Researcher: The target is a DUF4258 domain-containing protein from Chloroflexota: MSSGEADYTAAVISSHASVEMARRRVSEAAVRAVLANPGRRELVRTGRVVLTSLGEPGPSGRAYVLRVFVDADRSPMVVVTVYRSSKIGKYWSKP

The starting nanobody, numbered sequentially rather than by an antibody scheme, is: DVQLQASGGGSVQAGGSLRLSCVASQNIDDDWLLGWYRQVPGSQRERVALIYGEIIQYAGSVEGRFTISRDNAKNSIYLQMNNLKPEDSAVYYCRASKDGNYWGQGTQVTVSS

The predicted pose of the binder on its target:
């Protein structure tokens, strides 16, 4: 799954995103995996995208999505926040 | 406890095709997260493709060339691999996750120049 033009692997993780990652138990490795190979890319607003991927299951094996928000109009690009959700259809369904 | 049996690997020339199969020992349904991963000796296992219900996700390096599919009636997961390249050479593992994580034993794919 390639979004085409942007290389999100160069994005830096903001202090705010790091705090949210700790709170939501999202590892830096998981975020970097999404940046390297996003399942889905959507424009949230001008200059900000959300990258959504199926997450690596934890010990429970339960499926979830990881959503990584990136300010793509900054240099370097910045991961501004992240979250995870087991409500996969909410974030991945098509019309 | 779920057992997974992978098969279909082999040696092919670059540009060739292979179809991998993985059979589960009990019923799998749309609530299972299913996938294929691959590993080259000395490297970490990398995700190749995932399927969850109708949602499918591929690694960028294989998109457009590989197709994951499932047949719930046969408790099977497939990976159709087309236009194979030498860098696709690896041991391929299937995975099934719902209440626990279960892995197949692996099947070797070798692609020659």
């Amino acid at each position: 799954m390639s979004s085409g033009e942007a290389d999100y692997t160069a994005a830096v993780i903001s202090s705010h995103a790091s705090v949210e990652m700790a709170r939501r138990r999202v590892s830096e490795a998981a975020v970097r995996a999404v940046l390297a190979n996003p399942g889905r890319r959507e424009l949230v607003r001008t200059g900000r995208v959300v990258l959504t991927s199926l997450g690596e299951p934890g010990p429970s094996g339960r499926a979830y999505v990881l959503r990584v928000f990136v300010d793509a109009d900054r240099s370097p690009m910045v991961v501004v926040t992240v979250y995870r959700s087991s409500k996969i259809g909410k974030y991945w369904s098509k019309p | 406890d779920v057992q997974l049996q992978a098969s279909g690997g082999g040696s092919v020339q670059a540009g060739g095709s292979l179809r991998l199969s993985c059979v589960a020992s009990q019923n799998i349904d749309d609530d299972w997260l299913l996938g294929w991963y691959r590993q080259v000796p000395g490297s970490q296992r990398e995700r190749v493709a995932l399927i969850y219900g109708e949602i499918i996700q591929y690694a960028g390096s294989v998109e457009g060339r590989f197709t994951i599919s499932r047949d719930n009636a046969k408790n099977s997961i497939y990976l159709q691999m087309n236009n194979l390249k030498p860098e696709d050479s690896a041991v391929y593992y299937c995975r099934a996750s719902k209440d626990g994580n279960y892995w197949g034993q692996g099947t070797q794919v070798t692609v020659s120049s």

Modeller: Every structure and outcome here comes from prediction, with nothing measured in an experiment.

Researcher: The first round is Y58H/R95W. Binder Y58 hydrogen-bonds through its backbone to target N37, while R95 forms a salt bridge with target E56 and rests against P57. What happens?

Modeller: The modelled interaction gets much weaker, and no reliable pose emerges. Tryptophan cannot replace the charge pairing with target E56, a likely cause, though Y58H may contribute. The start remains the incumbent, the design each round builds on.

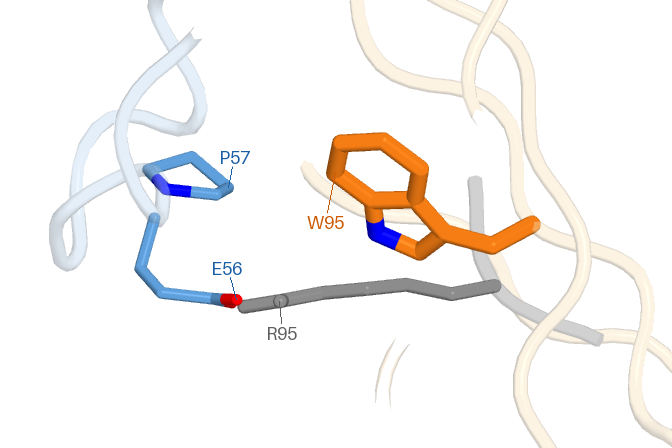
R95W beside target E56 and P57, with the old side chain gray, the new one orange and target residues blue. Throughout, dashed lines are the polar contacts of just the one model drawn; only those that persist from model to model count as bonds in the text.

Researcher: What about Q57F/S97T? Q57 lies against target G39 and S53 and hydrogen-bonds to the backbone of target L54. S97, in CDR3, sits on target G61.

Modeller: This is expected to hurt badly, leaving the nanobody's placement uncertain. Phenylalanine cannot make glutamine's hydrogen bond, and threonine's extra methyl may crowd the target loop.

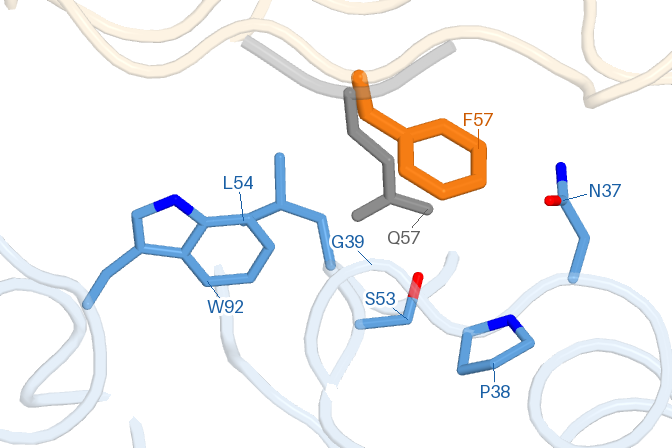
Q57F among target N37, G39, S53, L54 and W92.

Researcher: Y58E/G100L changes two residues that bond through their backbones, Y58 to target N37 and G100 to target S60. How does it fare?

Modeller: Predicted binding is essentially unchanged, so the incumbent stays. Binder E58 keeps the backbone bond, while L100 only grazes target P59, S60 and G61. Neither original residue appears essential.

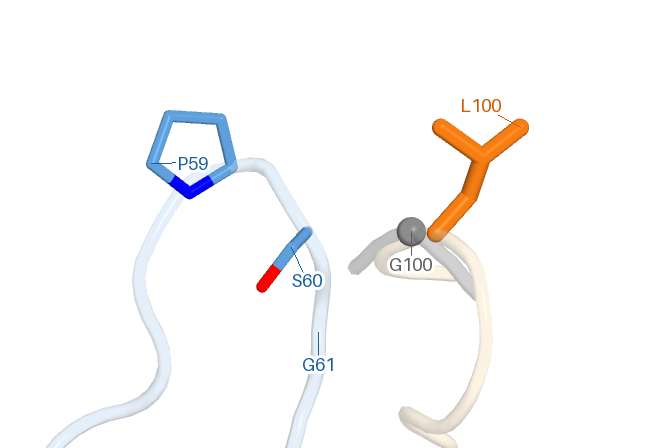
G100L near target P59, S60 and G61.

Researcher: Next is I55V/S97L. I55, in CDR2, nestles against target L54 and W92, and S97 against target G61.

Modeller: Expect a far weaker binder, with no dependable pose. Leucine may be too bulky beside the target loop, but its effect cannot be separated from shortening I55.

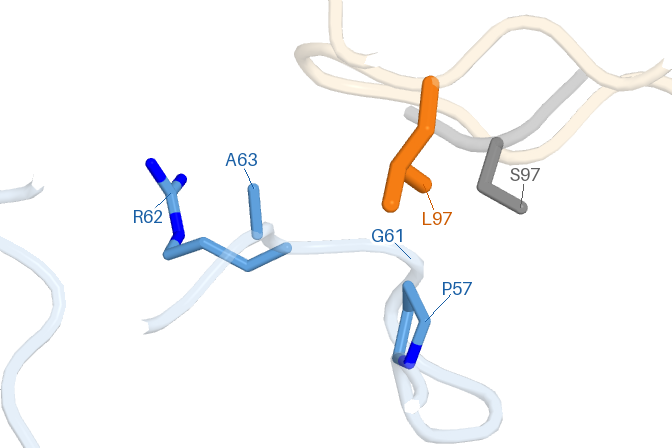
S97L beside target P57, G61, R62 and A63.

Researcher: And Y52E/A59R, both in CDR2? Y52 contacts target L54, A63 and I88, whereas A59 just brushes target N37.

Modeller: The modelled interaction weakens sharply, and the complex has no trustworthy arrangement. Putting glutamate's charge against a hydrophobic patch is plausibly costly, although the arginine could also interfere.

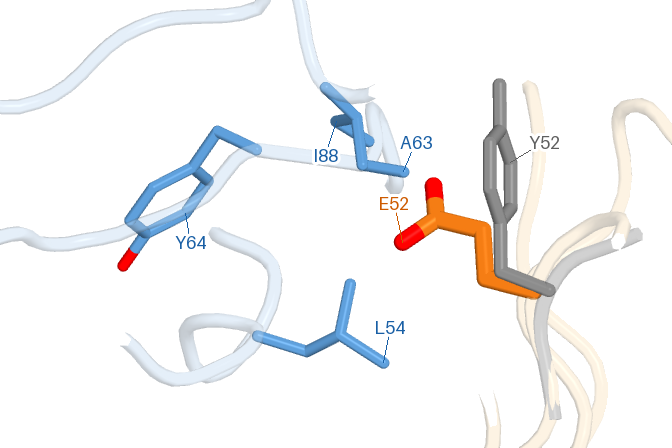
Y52E overlaid on the earlier design's pose, with target L54, A63, Y64 and I88.

Researcher: How about E54L/I55A? Binder E54 has no consistent partner, and I55 touches the target's own L54 and W92.

Modeller: This pair is expected to help, and it becomes the incumbent. A55 keeps both contacts, while binder L54 still lacks a steady partner. Q57 gains a hydrogen bond to target S53, and Y52 loses contact with target L54. A smaller residue at 55 may let CDR2 settle differently, but removing the neighbouring charge could matter too.

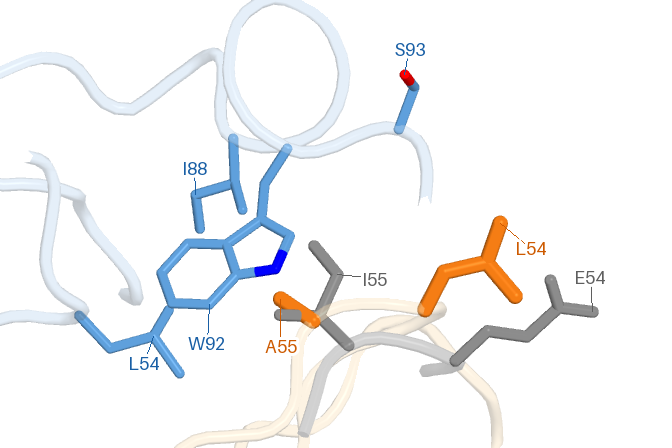
E54L/I55A near target L54, I88, W92 and S93.

Researcher: From there, what does Y58N/S97P do? Y58 has its backbone bond to target N37, and S97 meets target G61.

Modeller: It is expected to be a much weaker binder. N58 retains the bond and P97 touches target P57 and G61, but binder G100 and N101 lose their hydrogen bonds to the target backbone from G58 to S60. Proline's rigidity probably distorts CDR3.

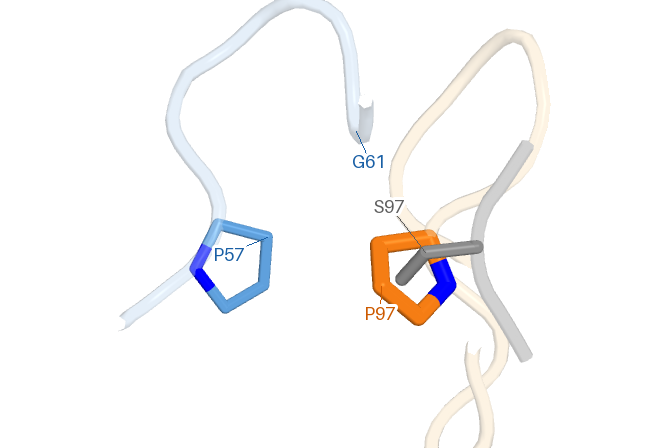
S97P with target P57 and G61.

Researcher: Take L54Y/A55L. Binder L54 has no stable contact, and A55 lies against target L54 and W92.

Modeller: The modelled interaction gets weaker. Y54 bonds to the backbone of target W92 and rests on S93 and K94. However, binder L55 keeps only the W92 contact, and Q57 loses its bond to target S53. Bulk at 55 may cost more than tyrosine's new contacts supply.

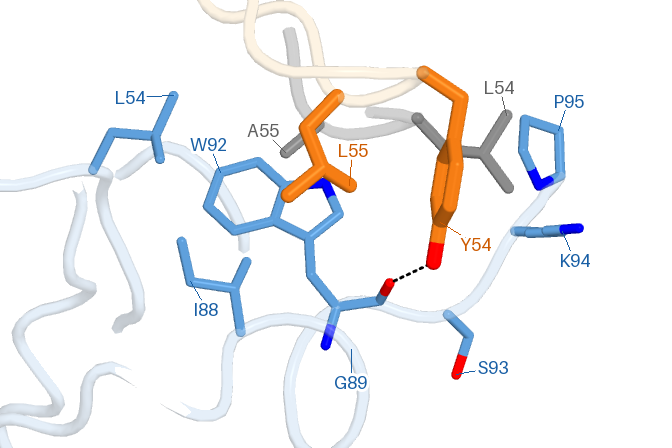
L54Y/A55L among target L54, I88, W92, S93 and K94.

Researcher: What of Y58F/K98R? Y58 bonds to target N37, and K98 now only skims target S60, G61 and R62.

Modeller: The result is expected to be a stronger binder, and both swaps carry forward. F58 keeps the backbone bond, R98 makes a backbone-to-backbone bond with target G61, and S97 gains contact with target P57. CDR3 may sit more snugly, though neither swap can take sole credit.

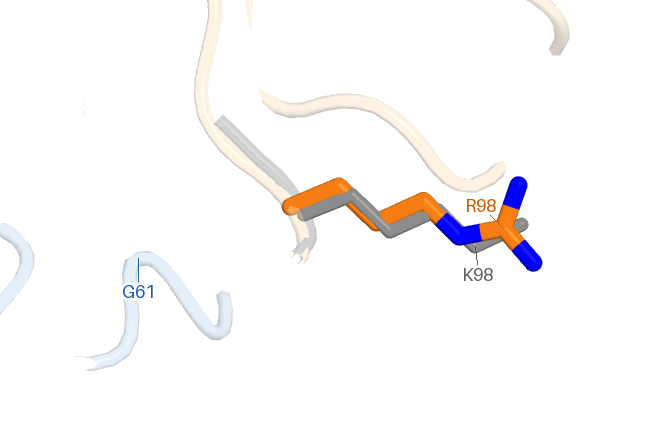
K98R beside target G61.

Researcher: Y52M/R98H alters the tyrosine lying on target A63 and I88, and that arginine bonded to target G61. What follows?

Modeller: A large weakening of the modelled interaction. M52 keeps both contacts, but H98 only grazes the target loop. Q57 loses a bond to the backbone of target N37, and S97 parts from target P57. The pair seems to loosen both CDR2 and CDR3.

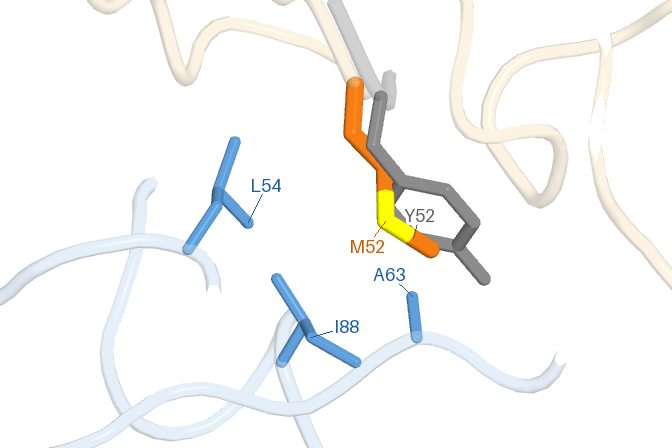
Y52M with target L54, A63 and I88.

Researcher: Then A59G/S97K? A59 hardly reaches target N37, while S97 fits against target P57 and G61.

Modeller: These swaps are expected to hurt greatly, and no convincing pose remains. Lysine may not fit where serine sits, and glycine could make CDR2 more flexible.

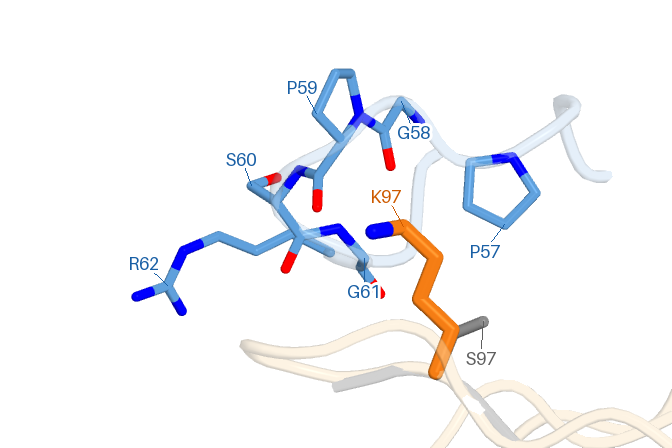
S97K overlaid on the earlier design's pose, beside target P57 through R62.

Researcher: Consider L54D/N101H. Binder L54 now leans on target K94, and N101 hydrogen-bonds to the backbone of target G58 and P59.

Modeller: The modelled interaction becomes far weaker. D54 merely brushes target W92 and S93. H101 touches target P57, P59 and G61 and keeps the G58 bond, but not the P59 bond. Losing that bond and leucine's packing may both contribute.

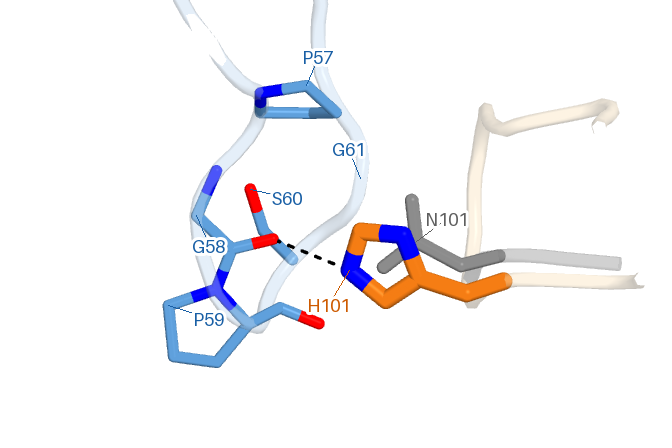
N101H alongside target P57 through G61.

Researcher: How does Y52I/D99H do? Y52 rests on target A63 and I88, and D99 scarcely meets target S60.

Modeller: The modelled interaction gets stronger, making this the incumbent. I52 contacts target L54 and I88, while H99 stays peripheral. Framework R47 gains a bond to the backbone of target G55, though S97 leaves target P57. Compact, branched isoleucine may suit the hydrophobic patch, but a contribution from D99H cannot be excluded.

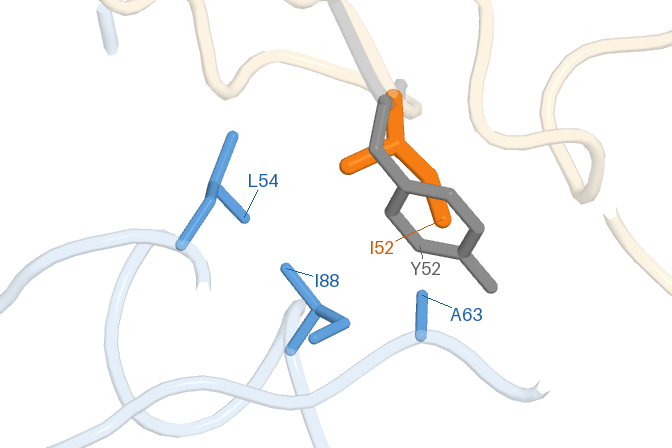
Y52I beside target L54, A63 and I88.

Researcher: Now L54E/R98Y. In this incumbent, binder L54 lies against target K94 and P95, and R98 only skirts target S60, G61 and R62.

Modeller: That is expected to hurt. E54 makes just a glancing contact with target W92, as Y98 does with target G61. Glutamate forms no salt bridge with target K94, suggesting that this spot rewards nonpolar packing over an opposite charge.

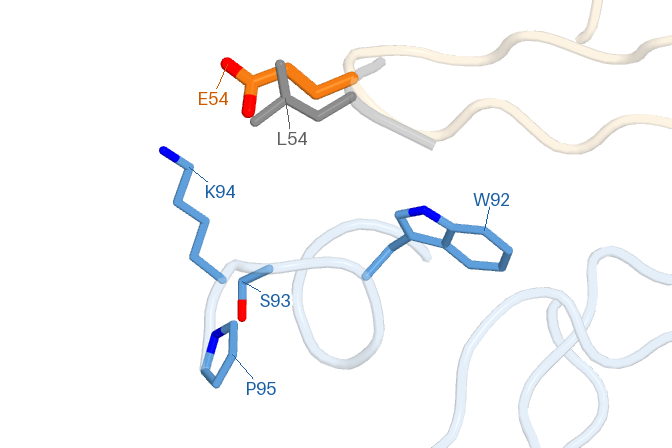
Binder L54E near target W92, S93, K94 and P95.

Researcher: And L54S/N101Y, replacing the leucine on target K94 and P95 and the asparagine bonded to target G58 and P59?

Modeller: A weaker binder is expected. S54 hardly reaches target W92, and Y101 packs and bonds at target P57 instead. S97 gains a bond to the backbone of target G61, but A55 loses target L54 and R95 loses target P57. The new bonds apparently fail to cover the losses.

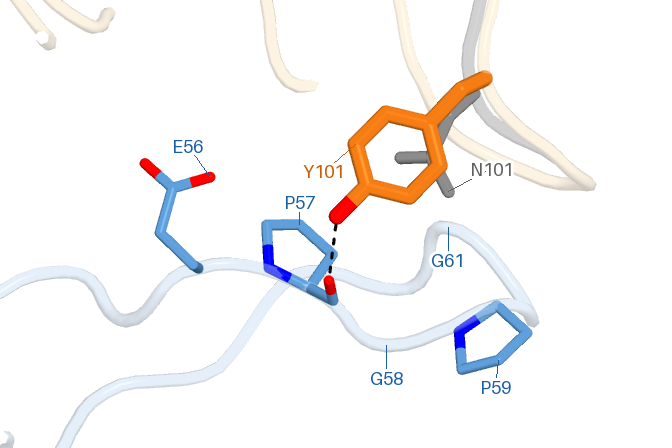
N101Y with target E56, P57, G58, P59 and G61.

Researcher: What about L54D/I56L? Binder L54 touches target K94 and P95, while I56 only grazes target W92.

Modeller: The modelled interaction weakens. D54 finds no lasting partner, binder L56 stays marginal, and A55 loses contact with target L54. Lost hydrophobic packing is the likeliest explanation.

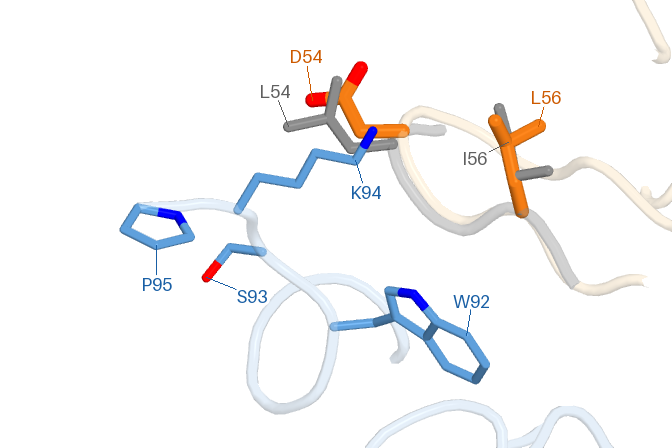
L54D/I56L near target W92, S93, K94 and P95.

Researcher: L54D/A55I changes that same leucine on target K94 and P95, plus the alanine on target L54 and W92. What is predicted?

Modeller: It is expected to hurt. D54 is again unpartnered, I55 contacts target I88 and W92 rather than target L54, and N101 loses its bond to target P59. Aspartate probably forfeits useful packing, and the larger residue at 55 does not compensate.

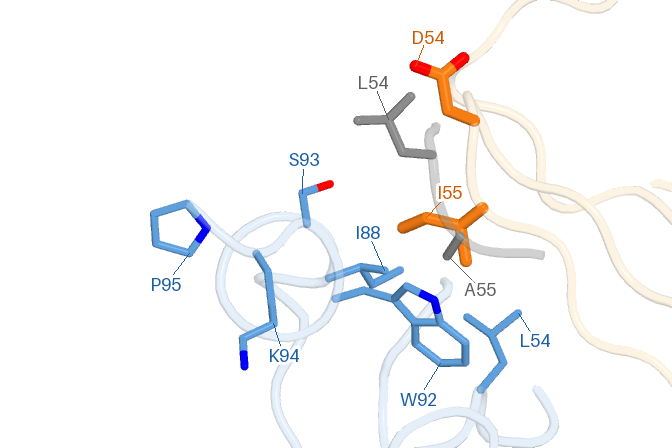
L54D/A55I among target L54, I88, W92, K94 and P95.

Researcher: What happens with I56F/S97K? Binder I56 lightly brushes target W92, and S97 sits against target G61.

Modeller: This is expected to be a far weaker binder, without a credible pose. Lysine at 97 gives that result with two different companion swaps, which points toward crowding there without proving it.

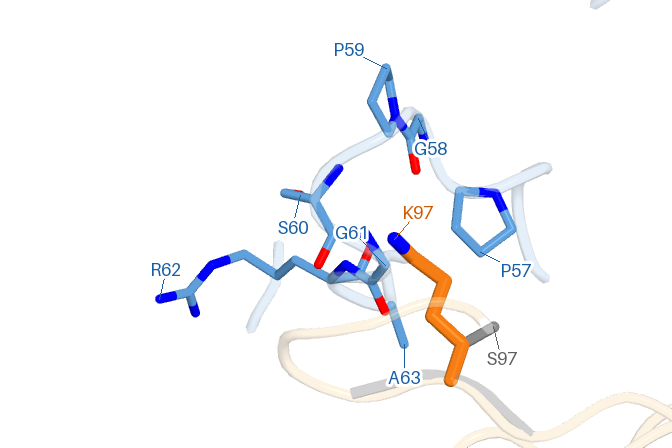
S97K superimposed on the earlier design's pose, with target P57 through A63.

Researcher: And L54F/G100R? Binder L54 rests on target K94 and P95, and G100 shares a backbone bond with target S60.

Modeller: The modelled interaction stays about level, so the incumbent stands. F54 contacts target K94 and R100 keeps the backbone bond, while N101 loses its bond to target P59. Another hydrophobic residue seems acceptable at 54, and position 100 again looks tolerant.

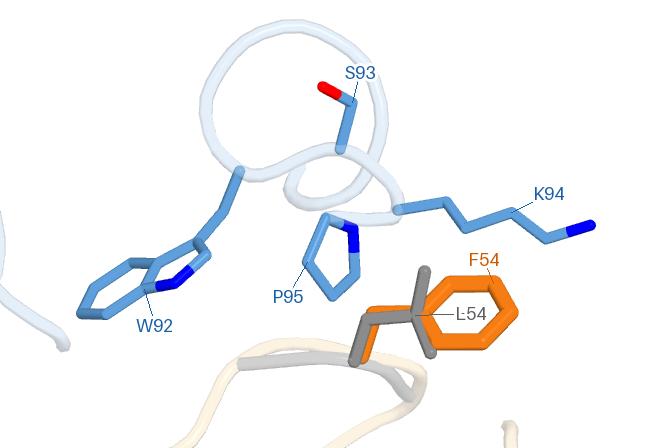
Binder L54F beside target W92, S93, K94 and P95.

Researcher: Which design comes out best overall?

Modeller: The one carrying Y52I/E54L/I55A/Y58F/K98R/D99H. Its interface is confidently predicted, and it is expected to be a much stronger binder than the start: DVQLQASGGGSVQAGGSLRLSCVASQNIDDDWLLGWYRQVPGSQRERVALIIGLAIQFAGSVEGRFTISRDNAKNSIYLQMNNLKPEDSAVYYCRASRHGNYWGQGTQVTVSS

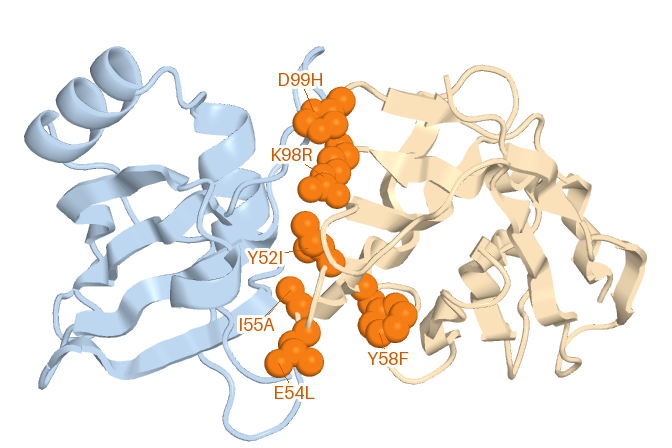
The final complex, with the target pale blue, the binder pale orange and side chains that differ from the start as orange spheres.

Researcher: So what does this target want from a binder?

Modeller: The predictions favor a polar anchor around target E56, with salt bridges from binder R47 and R95 and a hydrogen bond from Y37. Binder L33 and L50 add nonpolar contacts nearby. Of these, only R95 is varied, so their importance is mostly inferred from structure.

In CDR2, they favor isoleucine at 52 against target L54 and I88, leucine or phenylalanine at 54 against target K94, and a small alanine at 55 beside target W92. Binder Q57 supplies hydrogen bonds to target N37, S53 and L54, while 58 bonds through its backbone.

In CDR3, they favor a small serine at 97, arginine at 98 and asparagine at 101, following the target loop from P57 to G61, with freedom at 100. They argue against bulk or proline at 97, acidic residues at 52 or 54, and aromatic replacements for Q57, R95 or N101. Because every swap comes paired with another, each single-position preference remains an inference.